Designing a minibinder against a putative pterin-4-alpha-carbinolamine dehydratase

The target is a putative pterin-4-alpha-carbinolamine dehydratase from Alphaproteobacteria.

Target sequence: MTRPARIPDDQLDAQLNPLIATGWTLEDSRKAITRTFRFDDFVGAMGFMTRAALYAEKWDHHPEWSNVYSKVTVRLTTHDADGLTELDLRLAQQMDALV

Starting binder, 80 residues in three helices: GSLRAVRLALMEQARADSYAYLAQVGRDDPESIAFVDELMEEFEDKMNEVIEKYGDNAPHAEEYLEEFEEFFEEFRERHR

Modelled complex:
């Protein structure tokens, strides 16, 4: 299986700008992005994770994430590329669209 | 990956995290625990229904989204 290439550093900031605007943060390493999604209750948080998990499975690209009641914390990175790829950005955009 | 594997991992993590959160905030009373248990059981039943209807490796997320959106809304309505 051919994996996507790491986004070149000179292109990364421009591609991340829309995600930064919706609440994603680039880690200091520049290898991962994170966002915390907040919901009214546990049912909302569970619904978000279930819907997002379906896209993660569709694209065979899964987040590092956790749920604490009404809060979901998400970290996206591509381990095989040792950094960010188009799959990370695609999943981040889809997660933003679910809220 | 398979939807069955996603179901198992999601269910176990969500339940454990919910119990830990309830204990952390002092809301580990029997009613709150029963609510989490009921949601997890009903969600597992719904996930099994979806797997049977669309197959274990169905690629069309949109079909699944409609099933789960309805499920969560109905659950919330019953526990209003």

The site is mainly the target's helical stretch from Phe42 to Lys58, together with strand residues Asn67 and Val68 and loop residues Asp41 and Tyr69. All structures and outcomes here are computed predictions, not laboratory measurements. Each trial makes one mutation in the running best, which is initially the starting binder.

1. Problem: Binder Tyr21, in helix 1, rests against target Val68 and Tyr69. What does Tyr21 to Phe do to the interaction? Solution: It is predicted to loosen it. The variant cannot be placed on the target with confidence. Only a hydroxyl is removed, so that group seems to matter, though the contacts do not show why.

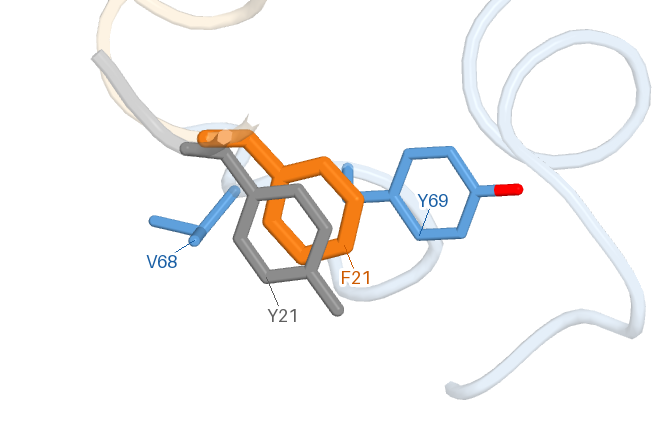
Tyr21 to Phe, overlaid on the earlier pose, with the old side chain gray, the new one orange, and target Val68 and Tyr69 blue. In every panel, a dashed line is a polar contact in that particular model; a bond that most other predictions lack is treated as absent in the text.

2. Problem: Binder Glu62, in helix 3, has no consistent target contact. Is Glu62 to Tyr an improvement over the running best? Solution: No, it is a predicted step backward. No reliable binding arrangement emerges. An acid may suit the neighborhood of target Lys58 better than a bulky ring does.

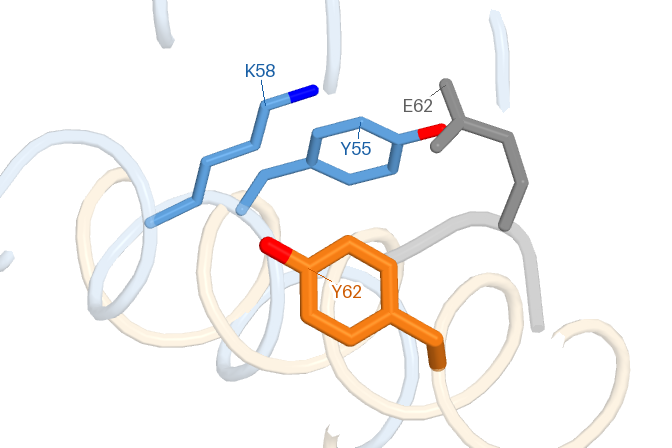
Glu62 to Tyr, overlaid on the earlier pose, near target Tyr55 and Lys58.

3. Problem: Binder Arg7, in helix 1, makes no lasting contact with the target. What is the likely effect of Arg7 to Leu? Solution: A predicted gain in binding, and the variant becomes the running best. Leu7 only grazes target Thr50 and Leu54. The benefit may come from replacing a long, charged side chain with a nonpolar one beside a largely hydrophobic surface.

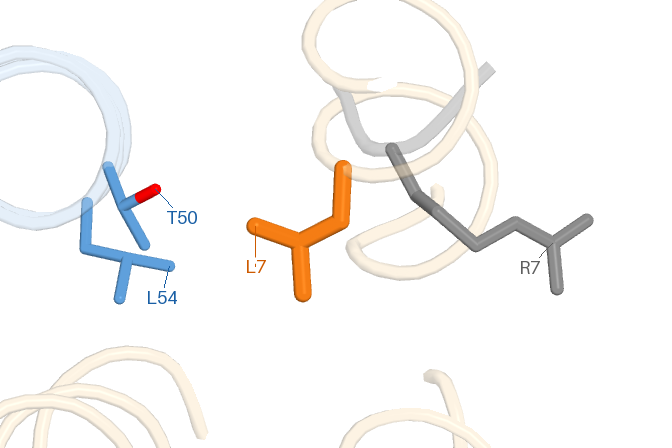
Arg7 to Leu, with target Thr50 and Leu54.

4. Problem: Binder Phe68, in helix 3, lies against target Thr50. What is the expected outcome of Phe68 to Asn? Solution: Binding is expected to diminish. Asn68 keeps no regular contact with the target, and the binder sits differently. A short polar amide probably cannot fill the space the ring occupies.

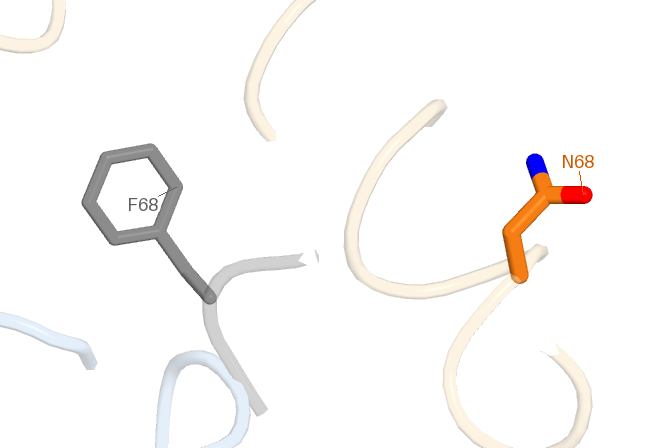
Phe68 to Asn, with the old binder overlaid on the new pose and no target residue near enough to draw.

5. Problem: Binder Phe72, in helix 3, covers target Met46, Gly47 and Thr50. Does the Phe72 to Tyr variant bind less well than the running best? Solution: Yes, far less well in the prediction, which yields no trustworthy placement. Glycine lets a ring come close to the target helix, perhaps leaving neither room nor a hydrogen-bond partner for an added hydroxyl.

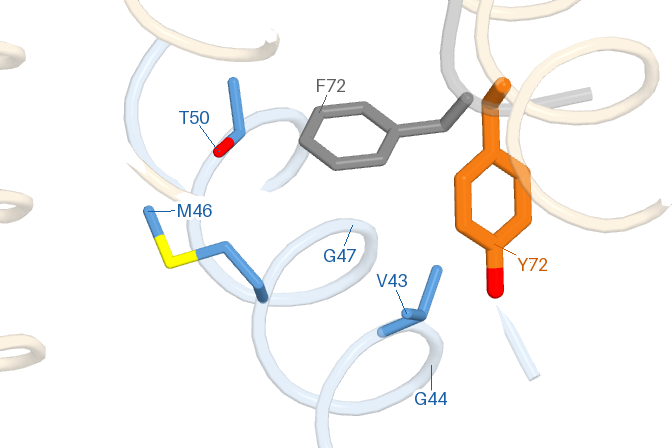
Phe72 to Tyr, with target Val43, Gly44, Met46, Gly47 and Thr50.

6. Problem: Binder Leu65, in helix 3, touches target Arg51, Leu54 and Tyr55. What happens to binding with Leu65 to Ala? Solution: Predicted binding goes up, and the mutation is kept. Ala65 still meets Arg51 and Tyr55. Binder Glu62 now reaches target Tyr55, while binder Asp17 eases away from target Asn67. The smaller side chain may let helix 3 settle more comfortably.

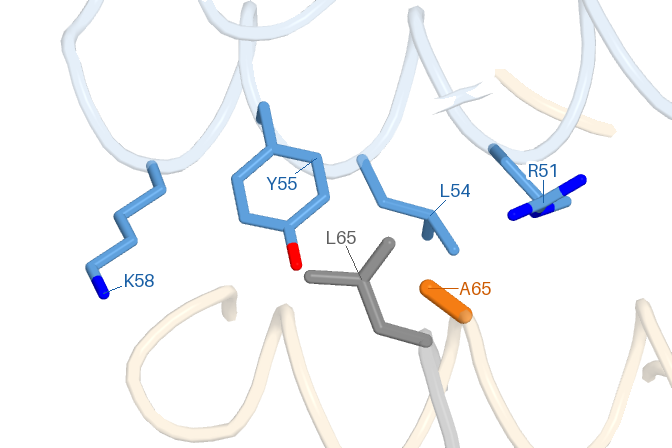
Leu65 to Ala, with target Arg51, Leu54, Tyr55 and Lys58.

7. Problem: Binder Ala58, in a loop, sits against target Lys58. What does Ala58 to Trp do to the interaction? Solution: It loosens the modelled interaction. Trp58 reaches target Leu54 and Glu57, but binder Ala61 and Leu3 lose their respective contacts with those residues. The large ring seems to displace existing packing.

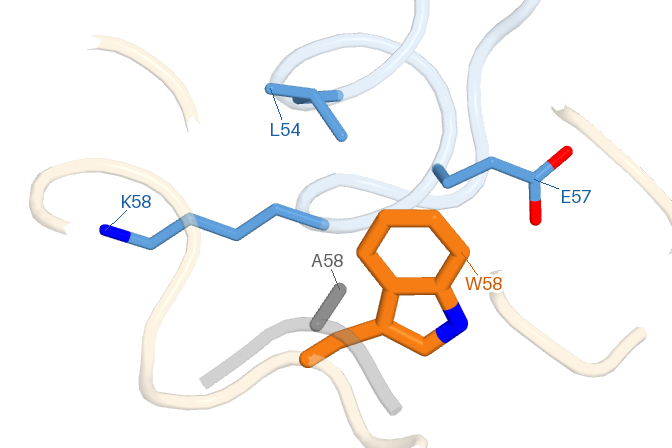
Ala58 to Trp, with target Leu54, Glu57 and Lys58.

8. Problem: Binder Phe68 leans on target Thr50. Is Phe68 to Ala an improvement over the running best? Solution: No, it is predicted to be a large step backward. Ala68 merely brushes target Thr50 and Arg51. Binder Phe43 also loses target Met46, and binder Ser18 loses target Tyr69. Together with the asparagine result, this suggests that the ring's bulk supports the wider interface.

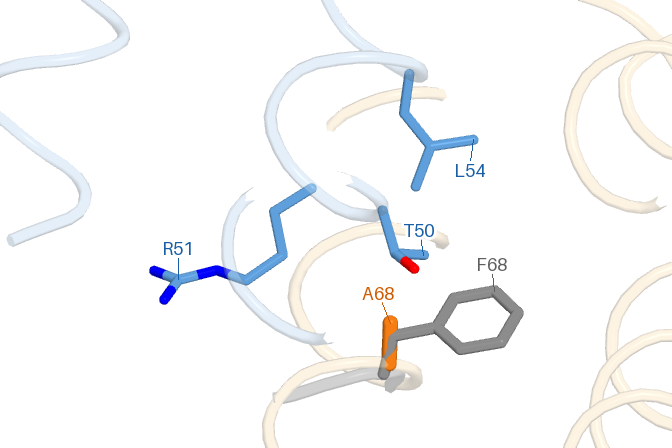
Phe68 to Ala, with target Thr50, Arg51 and Leu54.

9. Problem: In the running best, binder Phe72 touches target Val43, Met46, Gly47 and Thr50. What is the likely effect of Phe72 to Met? Solution: A predicted loss in binding. Met72 retains the other partners but misses Thr50. A flexible chain, though hydrophobic, probably covers this patch less well than a flat ring.

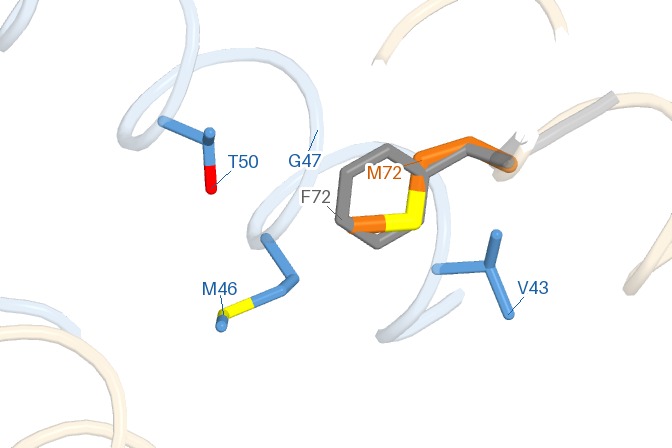
Phe72 to Met, with target Val43, Met46, Gly47 and Thr50.

10. Problem: Binder Ala61, in helix 3, nestles against target Leu54 and Lys58. What is the expected outcome of Ala61 to Gln? Solution: Binding is expected to diminish greatly. Gln61 keeps both partners, but binder Leu7, Ser18 and Glu62 lose target Leu54, Tyr69 and Tyr55, respectively. The longer side chain may wedge the surfaces apart.

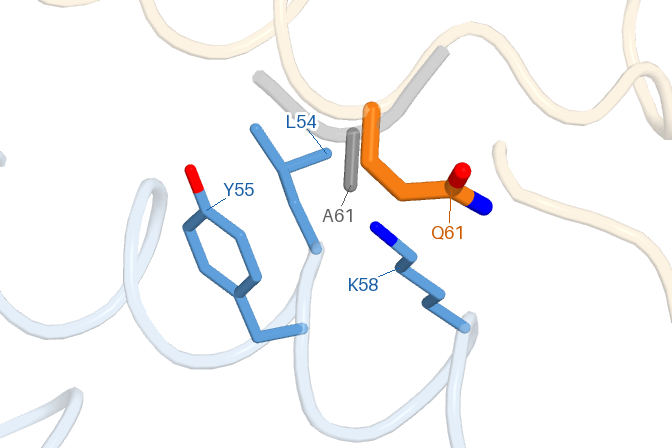
Ala61 to Gln, with target Leu54, Tyr55 and Lys58.

11. Problem: Binder Ala65 contacts target Arg51 and Tyr55. Does the Ala65 to Glu variant bind less well than the running best? Solution: No, it is predicted to bind about as well, and alanine stays. Glu65 forms a salt bridge with Arg51, hydrogen-bonds to Tyr55 and reaches target Leu98. Target Leu54 gains binder Phe68 but loses binder Leu7, and binder Glu62 leaves Tyr55. Gains and losses plausibly cancel.

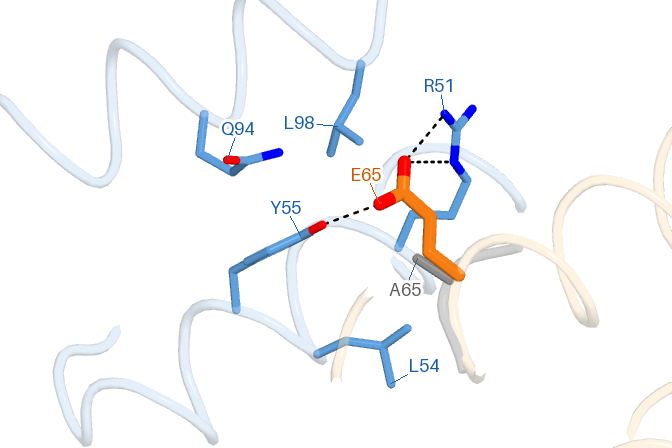
Ala65 to Glu, with target Arg51, Leu54, Tyr55, Gln94 and Leu98.

12. Problem: Binder Ala65 again starts beside target Arg51 and Tyr55. What happens to binding with Ala65 to Tyr? Solution: Predicted binding goes down. Tyr65 hydrogen-bonds to Arg51 and touches target Leu98. Contacts form elsewhere too, but binder Glu69 loses its salt bridge to Arg51, and binder Leu7 and Glu62 lose their packing. Like leucine, tyrosine may be too bulky here.

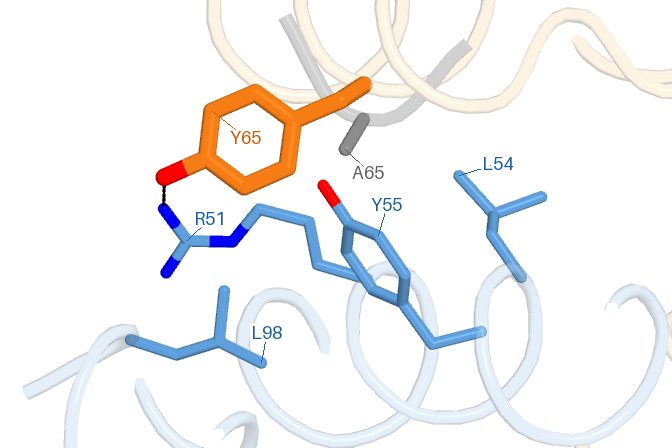
Ala65 to Tyr, with target Arg51, Leu54, Tyr55 and Leu98.

13. Problem: Binder Phe72 spans target Val43, Met46, Gly47 and Thr50. What does Phe72 to Asp do to the interaction? Solution: It sharply loosens the computed interaction. Asp72 touches only Val43, which binder Leu39 now also meets, and binder Ser18 loses target Tyr69. The likely cost is lost ring packing plus a charge placed against a mostly nonpolar patch.

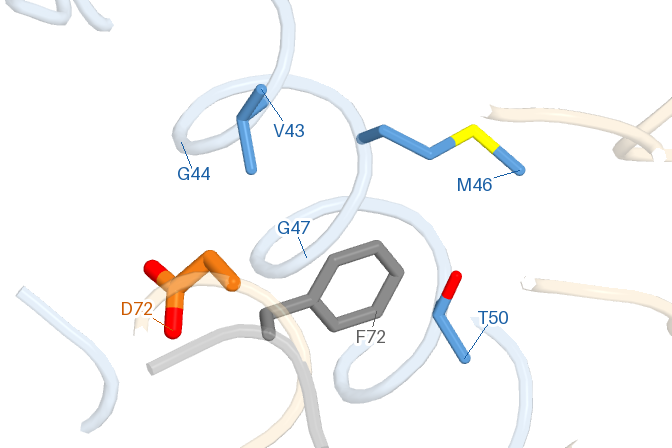
Phe72 to Asp, with target Val43, Gly44, Met46, Gly47 and Thr50.

14. Problem: Binder Asp17, in helix 1, only skims target Asn67. Is Asp17 to Asn an improvement over the running best? Solution: Yes, a predicted improvement, and it is carried forward. Asn17 hydrogen-bonds to the backbone of Asn67, although binder Phe72 slips off target Val43. The neutral amide can donate a hydrogen bond, as the carboxylate cannot, which may suit this strand.

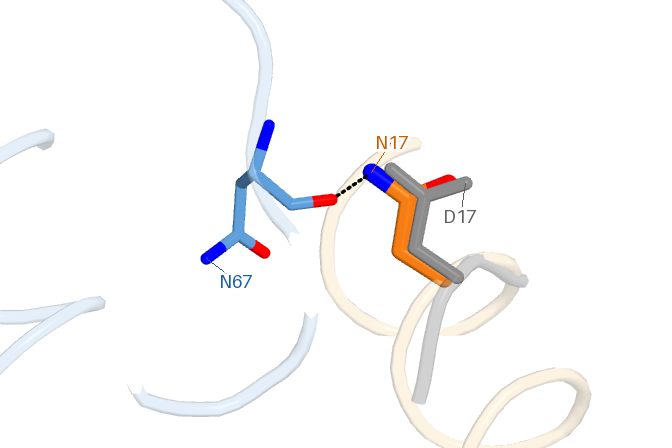
Asp17 to Asn, with target Asn67.

15. Problem: Binder Ser18, in helix 1, touches target Phe42 and Tyr69. What is the likely effect of Ser18 to Gln? Solution: A gain in predicted binding, giving a new running best. Gln18 stays on Phe42, but both it and binder Leu22 lose Tyr69, while binder Leu10 gains target Thr50. Glutamine favors helices more than serine does, which may help; the contacts alone offer no clear explanation.

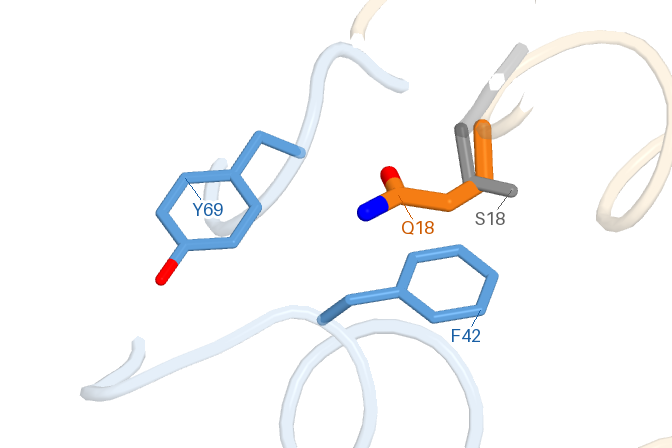
Ser18 to Gln, with target Phe42 and Tyr69.

16. Problem: Binder Ala65 still rests on target Arg51 and Tyr55. What is the expected outcome of Ala65 to Asp? Solution: Binding is expected to be about unchanged, so alanine remains. Asp65 adds a salt bridge to Arg51 and a hydrogen bond to Tyr55. Binder Ala58 and Ala61 gain contacts, but helix 1 loses some with target Met46 and Leu54. As with glutamate, the trade appears even.

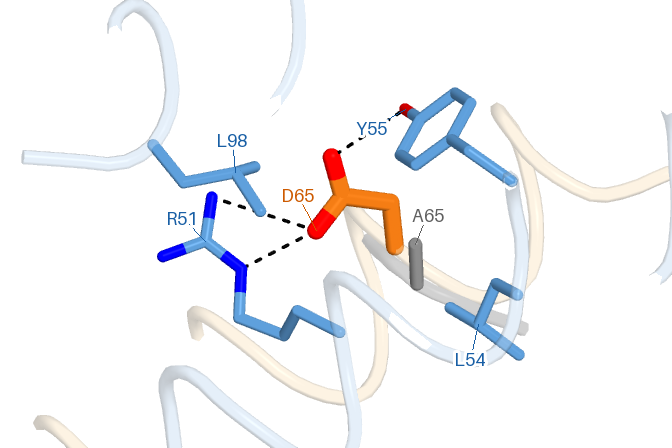
Ala65 to Asp, with target Arg51, Leu54, Tyr55 and Leu98.

The overall best is the design from trial 15, combining Arg7 to Leu, Leu65 to Ala, Asp17 to Asn and Ser18 to Gln. It is predicted to bind far better than the start, with a confidently modelled interface.

Final sequence: GSLRAVLLALMEQARANQYAYLAQVGRDDPESIAFVDELMEEFEDKMNEVIEKYGDNAPHAEEYAEEFEEFFEEFRERHR

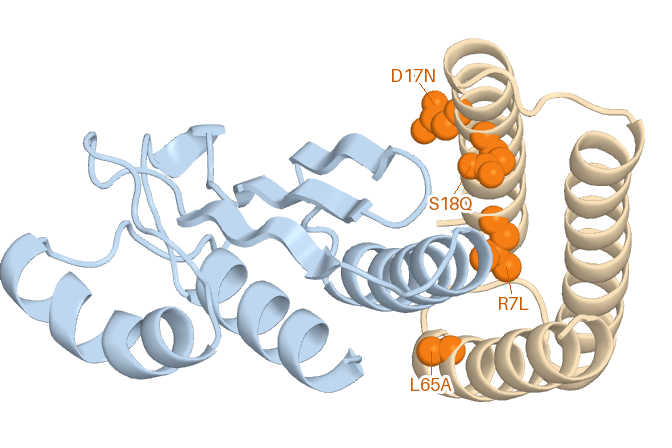
The whole final complex, with the target pale blue, the binder pale orange, and side chains that differ from the start as orange spheres.

The predictions favor a binder that lays hydrophobic side chains along target Phe42, Val43, Met46, Thr50 and Leu54. Phenylalanine is preferred at binder positions 68 and 72, leucine over arginine at 7, and tyrosine over phenylalanine at 21. Binder Leu10, Ala14, Phe35, Leu39, Met40, Phe43, Tyr64 and Phe75 also line this surface, though no trial tests them.

Near target Leu54 and Tyr55, the predictions favor small side chains: alanine at binder positions 58, 61 and 65, with an acid doing about as well at 65. Neutral amides are preferred at binder positions 17 and 18, although the Asn17 hydrogen bond is not a steady feature of the final model. Binder Glu62, Glu69 and Arg76 complete the interface through salt bridges to target Lys58, Arg51 and Asp41, respectively.

The changes to avoid in the binder, on these predictions, are removing the ring at 68 or 72, adding a hydroxyl or negative charge at 72, lengthening the side chain at 61, and placing large aromatics at 58, 62 or 65.